The target, a bacterial rhodanese domain-containing protein: MALKKNFTDLANEAKSRIREITPQEVAQKLNNRAAGWVLIDVRENDEFRAGHLPGARGIGRGVLEYHIADEVPDTETEIILYCRGGNRSALAADALREMGYTNVFSMSGGYREWTQDAARPVTTEGEPIQH

The starting nanobody: QVQLVETGGGLVQAGGSLRLSCATSGFTIRYEAMGWYRQAPGKERELVASIGKQGYAYYADSVKGRFTISRDNAKNTISLEMNSLKPDDTAVYYCNIIYYRGRPYDNWGQGTQVTVSS

Backbone model:
Amino acid sequence: MALKKNFTDLANEAKSRIREITPQEVAQKLNNRAAGWVLIDVRENDEFRAGHLPGARGIGRGVLEYHIADEVPDTETEIILYCRGGNRSALAADALREMGYTNVFSMSGGYREWTQDAARPVTTEGEPIQH
Amino acid sequence: QVQLVETGGGLVQAGGSLRLSCATSGFTIRYEAMGWYRQAPGKERELVASIGKQGYAYYADSVKGRFTISRDNAKNTISLEMNSLKPDDTAVYYCNIIYYRGRPYDNWGQGTQVTVSS
Repeated sequence: MALKKNFTDLANEAKSRIREITPQEVAQKLNNRAAGWVLIDVRENDEFRAGHLPGARGIGRGVLEYHIADEVPDTETEIILYCRGGNRSALAADALREMGYTNVFSMSGGYREWTQDAARPVTTEGEPIQH
Repeated sequence: QVQLVETGGGLVQAGGSLRLSCATSGFTIRYEAMGWYRQAPGKERELVASIGKQGYAYYADSVKGRFTISRDNAKNTISLEMNSLKPDDTAVYYCNIIYYRGRPYDNWGQGTQVTVSS
């Protein structure tokens, strides 16, 4: 029996019902030093340590739901999630929406698209959340 | 003020086609996932199709392959092209924002009636 849905099917379904934001729009928020939002890298810890967006909190996809209420207790807080390509973060945004978070975005194109523009900042500062 | 105005409904024979349109105002749809819902008499409103910012679409099993949702962010509109219509598609059709703030937005338009005769 074949799978009913593969990973891409699940991610695309999530993308039909979540909010998304582009890397350009996130770069504008960083450049404008916007406040009151939380940026979360849902990649694996090694990916985070190798380079991530400035100010991002590293909370791996596999532990996000476990930690999110402690990390972002106000469900109306603007949360922007990203991963490598925008699929894991779409699934994560969908999960947080089901948990009751009302202002969640997934960054389309993920870290891969972010780093295509050499002018966009990347840092190795900070440690991801250890489980 | 958010307003949603549905148009394009009508009476059509089974096998026919209709194109619904949703004009939105008071907000921009460009960041939102948008959906078409329908409500038959005596039934709860159900999601028929949805579309995200990048154009990824979901369809309920009952309409998959027959309906196509689309969006025009510049015109602030979404559309539903309905082909191969069946009597079971008879309902009032509504558009709305998908799961804004964890639930459907609770300000609905008047909807547009679709009636499919056998």

The site centered on target residues N12 to E25, which run from a helix through a loop into another helix, with R97, T102, F105 and S108 alongside. It offered both basic side chains (K15, R17, R19) and acidic ones (E20, E25). Numbering is sequential along each chain and follows no antibody scheme.

In the starting binder's CDR1, R30 formed a salt bridge with target E25, Y31 lay against that same glutamate, E32 paired with target R19, and A33 rested on target R17. In CDR2, S50 hydrogen-bonded to target S16, K53 reached target E20 and E25, Q54 hydrogen-bonded to target E20, and Y56 covered target N12 and K15. From CDR3, I98, Y99 and R101 met target R17, R97 and T102, respectively.

All structures and outcomes here came from computational prediction, with nothing measured in an assay. Each design was compared with its parent, the best design up to that point, and all changes were in the binder.

R30G with I98D was predicted to bind more weakly than the starting design. Glycine removed the salt bridge to target E25, while aspartate replaced a hydrophobic side chain lying against target R17. An acid beside an arginine can look attractive, but no reliable complex emerged to support such a pairing. Either change could have been responsible, and neither was kept.

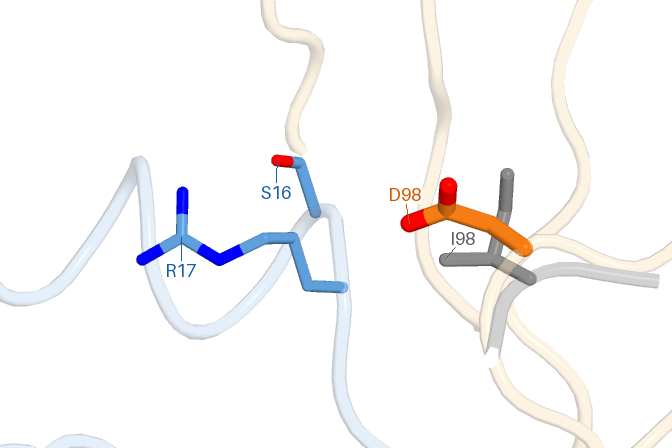
I98D near target S16 and R17, with the old side chain in gray, the new one in orange and target residues in blue. Dashes in these pictures mark polar contacts in a single prediction; the text goes by what most predictions agree on, which may be fewer bonds.

Y31L was predicted to bind far more weakly. The tyrosine had rested against target E25, and with leucine there the nanobody could not be placed with confidence. Leucine is hydrophobic but lacks a broad, flat ring, so shape probably mattered at this CDR1 position.

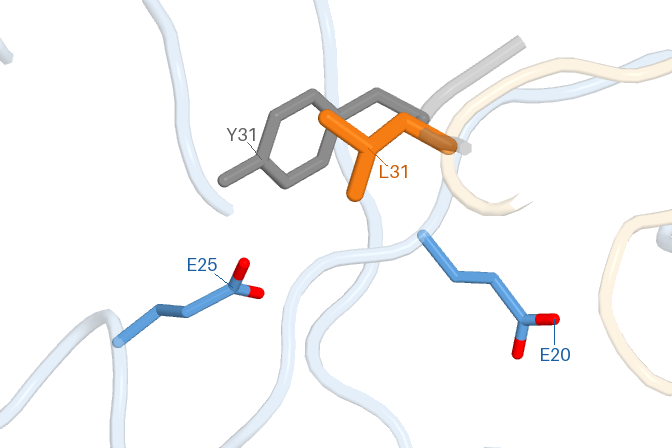
Y31L beside target E20 and E25.

G52H also gave much weaker predicted binding. This CDR2 glycine only grazed target K15 and S16, yet the histidine design had no dependable binding mode. A glycine with little contact may sit where there is no room for a side chain, or adopt a backbone conformation that other residues disfavor.

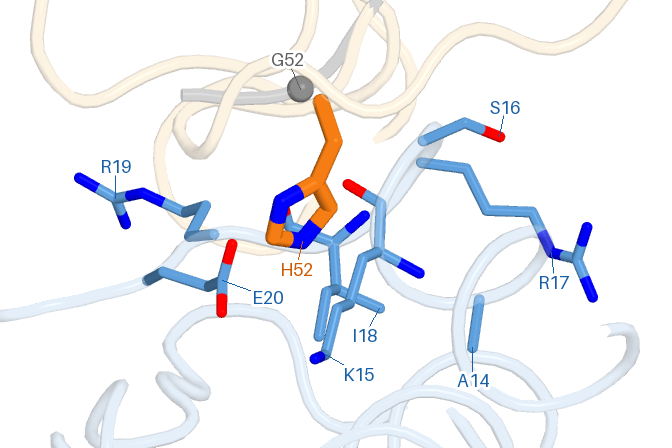
G52H laid onto the parent's pose, with target residues A14 through E20.

The design combining A33E and G52K was predicted to bind far more weakly. A33 had fitted against target R17, and G52 had lain at the edge of target K15 and S16. Both changes put long, charged side chains in place of tiny residues, so crowding was plausible, though the complex was too uncertain to show it and the two effects could not be separated.

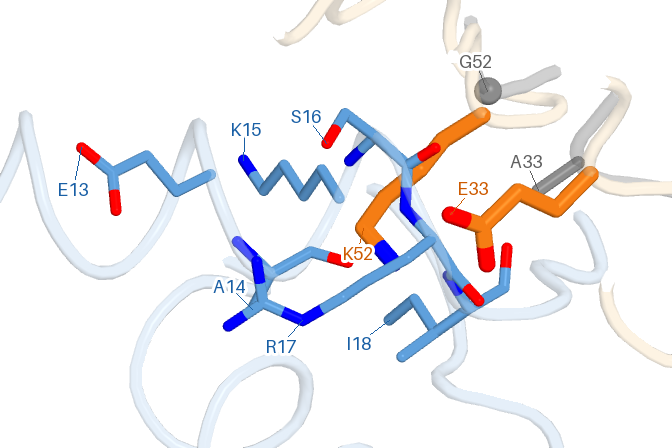
A33E and G52K superimposed on the parent's pose, with target residues E13 through I18.

With Y56Q and Y99R together, predicted binding fell sharply. The design gave up two aromatic contacts, Y56 on target N12 and K15 and Y99 on target R97. No trustworthy arrangement showed what the replacements did, and the starting sequence remained the parent.

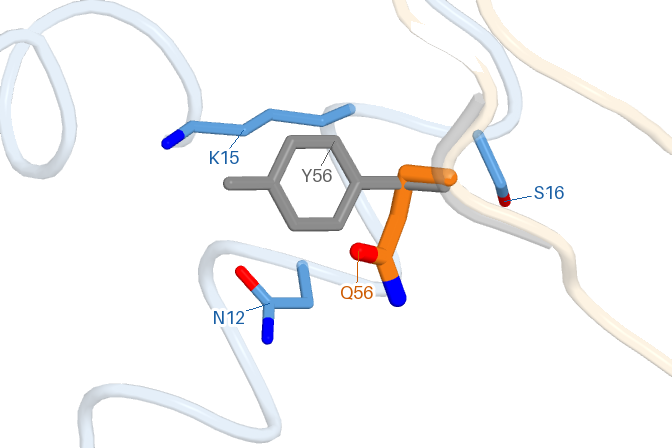
Y56Q laid onto the parent's pose, beside target N12, K15 and S16.

Y99R alone was predicted to bind more tightly and became the new parent. Its own contacts did not explain this, since it lost the packing on target R97 and brought a positive charge near target R19. However, neighboring binder Y100 gained contact with target T102, so CDR3 may have settled into a better position. The result also pointed to Y56Q as the damaging change in the previous pair.

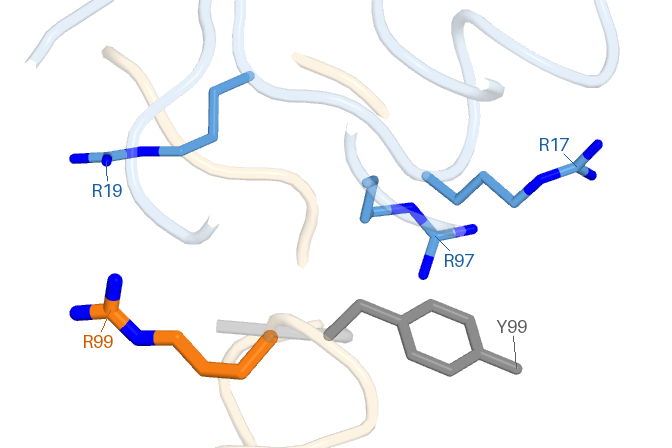
Y99R with target R17, R19 and R97.

On this parent, Q54S was predicted to bind more weakly. Glutamine had both hydrogen-bonded to target E20 and packed against it, whereas serine kept only the hydrogen bond. The longer side chain apparently contributed surface contact that a short polar group could not supply.

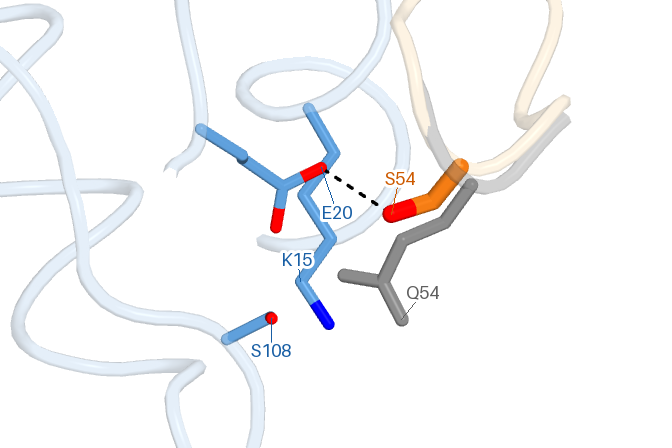
Q54S with target K15, E20 and S108.

E32N weakened predicted binding greatly. The CDR1 glutamate had formed a salt bridge with target R19, and the asparagine design found no convincing placement. Asparagine is both neutral and shorter, so the loss probably reflected charge, reach or both.

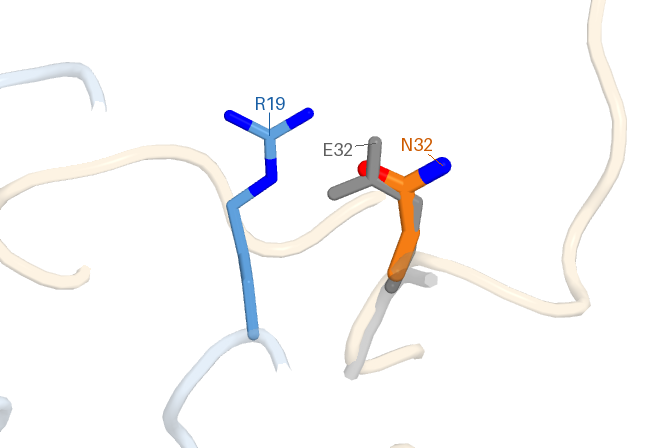
E32N overlaid on the parent's pose, next to target R19.

Y31N with G52E was predicted to bind much more weakly. In the parent, Y31 lay against target E25 and F105, and its backbone hydrogen-bonded to the backbone of target E20. Asparagine removed the ring, while glutamate added bulk beside target K15 and S16. Both positions had already proved sensitive alone, and the uncertain complex could not apportion the loss.

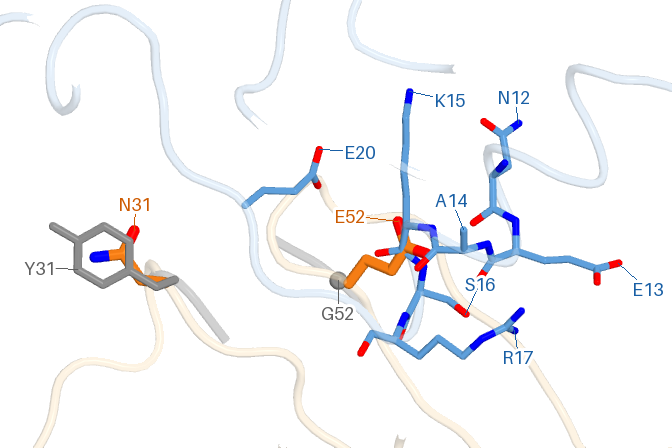
Y31N and G52E on the parent's pose, with target N12 through R17 and E20.

Pairing G52V with Y56F likewise led to far weaker predicted binding, with no well-defined complex. Phenylalanine retained the ring that had covered target N12 and K15 and dropped only the hydroxyl, while valine put a branched side chain near target K15 and S16. The earlier histidine result made G52V the likelier cause, but this design could not clear Y56F.

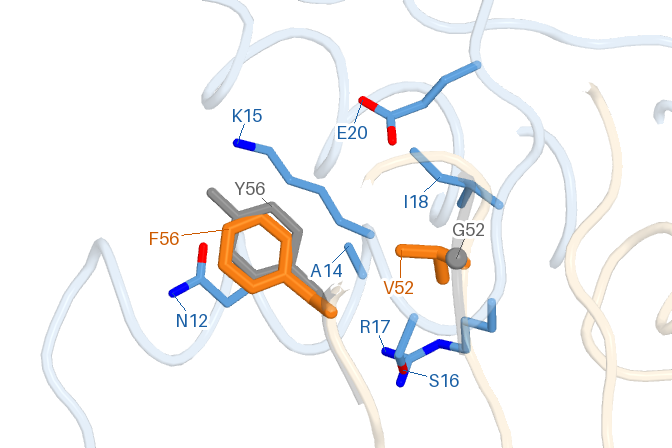
Y56F and G52V on the parent's pose, with target residues including N12, K15 and S16.

K53Y with R103L was predicted to bind more weakly. Tyrosine at 53 kept contact with target E20 and added target T22, but lost the salt bridge to target E25. In CDR3, R103 had touched target T102 and formed a salt bridge with target E76, whereas leucine made no consistent contact. Binder Y31 gained a hydrogen bond to target E25, and binder Y100 lost its contact with target T102. The losses seemingly outweighed the gains, though neither change was tested alone.

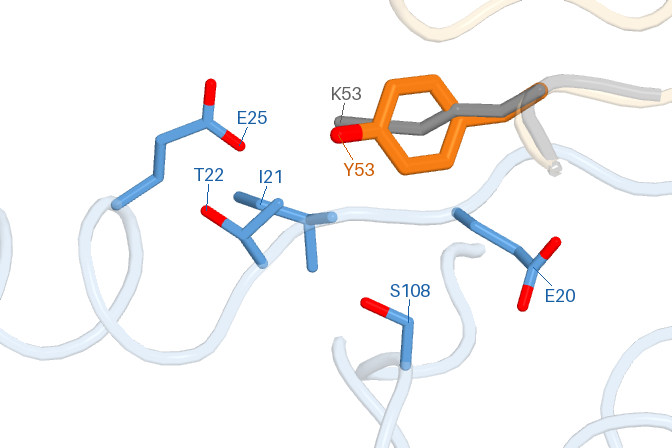
K53Y with target E20, I21, T22, E25 and S108.

R101L was predicted to bind far more weakly. In this parent the arginine only brushed target E98, so direct contacts offered little explanation for why the leucine design could not be reliably positioned. Longer-range electrostatics or an effect on CDR3 shape were possibilities.

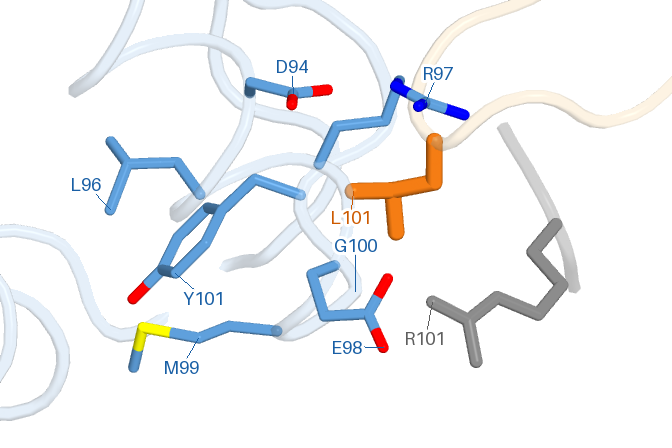
R101L placed on the parent's pose, with target residues including R97 and E98.

G52Y produced a large drop in predicted binding. A bulky ring replaced the glycine that had skimmed target K15 and S16, and no credible binding mode remained. As with histidine, the single change suggested a need for glycine's small size or backbone freedom.

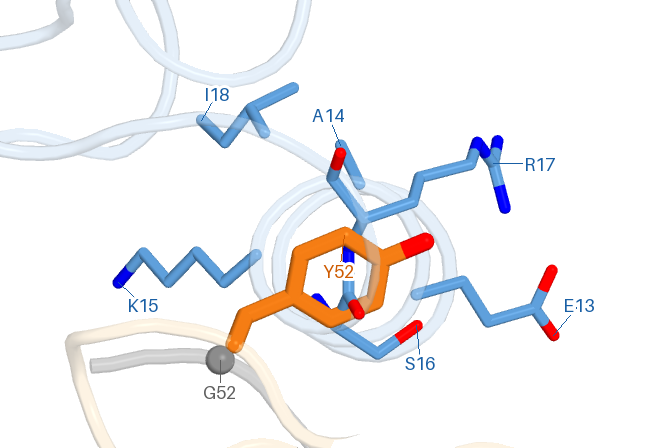
G52Y laid onto the parent's pose, with target residues E13 through I18.

I51S was also predicted to bind much more weakly. The isoleucine had only marginal contact with target S16, too little to explain the poorly defined complex that followed. This residue usually packs into the nanobody's own body at the base of CDR2, so serine may have left the loop without support.

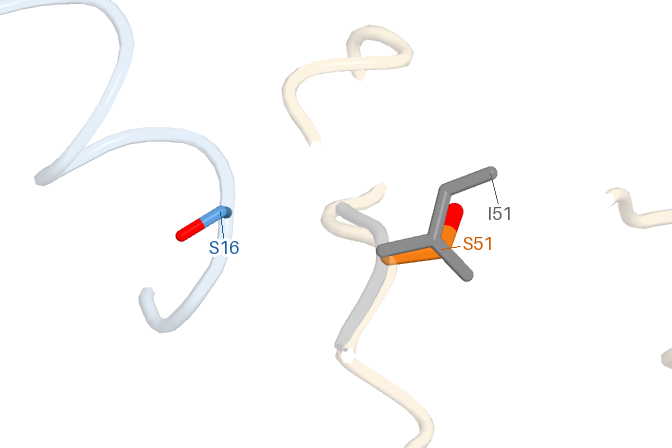
I51S overlaid on the parent's pose, near target S16.

Y56N made predicted binding far weaker. Tyrosine had spread across target N12 and K15, and the asparagine design had no reliable placement. A ring can lie along the aliphatic part of a lysine, and a small amide probably could not provide the same cover.

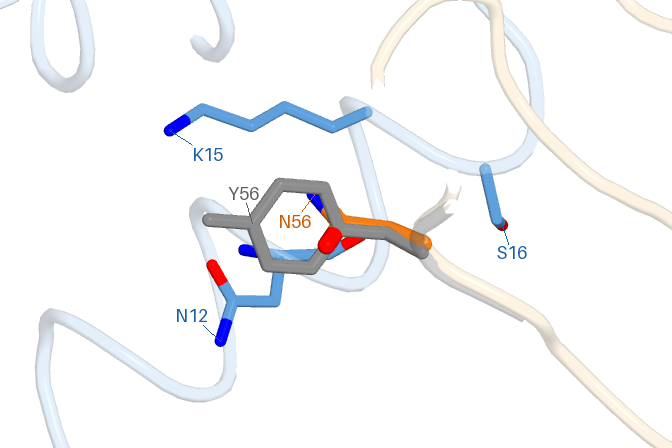
Y56N on the parent's pose, with target N12, K15 and S16.

Y56E was predicted to bind far more weakly too. Glutamate could in principle have paired with target K15, but no convincing complex replaced the one in which tyrosine covered that lysine and target N12. Together with glutamine and asparagine, this suggested that the position depended on packing surface more than on polar complementarity.

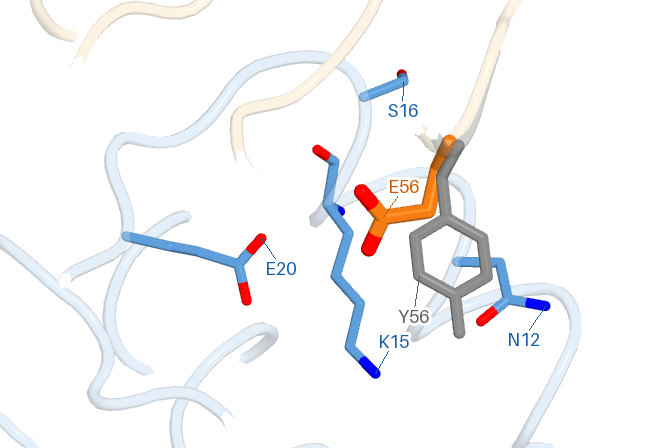
Y56E on the parent's pose, with target N12, K15, S16 and E20.

Y31F with K53P was predicted to bind more tightly, and both changes were carried forward. Phenylalanine preserved the packing on target E25 and F105 and the backbone hydrogen bond to target E20, so those contacts did not need the hydroxyl. Proline gave up the salt bridge to target E25 but lay against target R19 as well as E20, and binder Q54 gained contact with target S108. Proline may have stiffened CDR2 in a suitable shape, although the gain belonged to the pair and could not be assigned to either change.

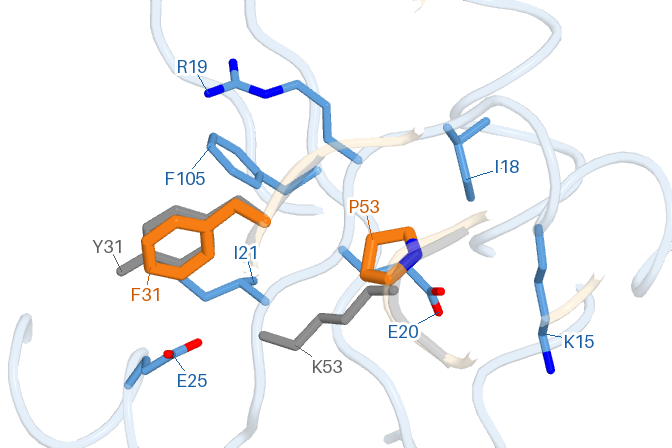
Y31F and K53P with target residues including R19, E20, E25 and F105.

F31P with Q54Y was predicted to bind far more weakly than that new parent, and its position on the target was uncertain. Proline removed the ring that met target E25 and F105, and its constrained backbone, which lacks an amide hydrogen, may have disrupted the main-chain pairing with target E20. Tyrosine displaced a glutamine that had hydrogen-bonded to target E20 and touched target S108. Either change could have accounted for the loss.

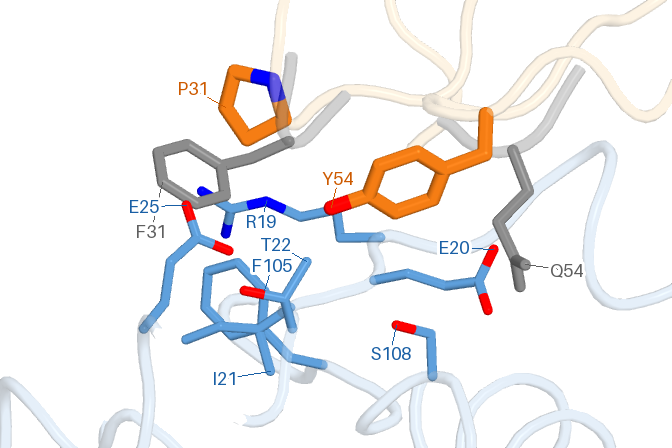
Q54Y and F31P with target residues including E20, E25, F105 and S108.

The best design overall carried Y31F, K53P and Y99R: QVQLVETGGGLVQAGGSLRLSCATSGFTIRFEAMGWYRQAPGKERELVASIGPQGYAYYADSVKGRFTISRDNAKNTISLEMNSLKPDDTAVYYCNIIRYRGRPYDNWGQGTQVTVSS

It was predicted to bind far more tightly than the starting nanobody, with moderate confidence in the modelled interface.

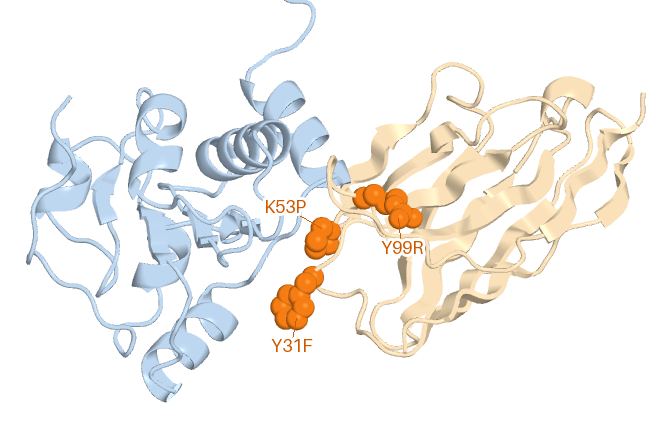
The whole final complex, with the target in pale blue, the binder in pale orange and side chains that differ from the start as orange spheres.

For this target, the predictions favored a binder that gripped the N12 to E25 stretch with CDR1 and CDR2. In CDR1, that meant an aromatic ring at 31 against target E25 and F105, a backbone able to pair with target E20, and glutamate at 32 facing target R19. Binder R30 and the small A33 added contacts, though neither was tested alone. In CDR2, the favored residues were isoleucine at 51, glycine at 52, glutamine at 54 against target E20, and tyrosine at 56 over target N12 and K15, with proline at 53 favored in company with F31. CDR3 did best with arginines at 99 and 101, while binder Y100 and R103 supplied the packing around target T102.

The predictions argued against adding a side chain at binder position 52, replacing the rings at 31 or 56 with nonaromatic residues, neutralizing 32 or shortening 54. They also favored caution with residues that hardly met the target, since changes at binder positions 51, 52 and 101 were among the most costly.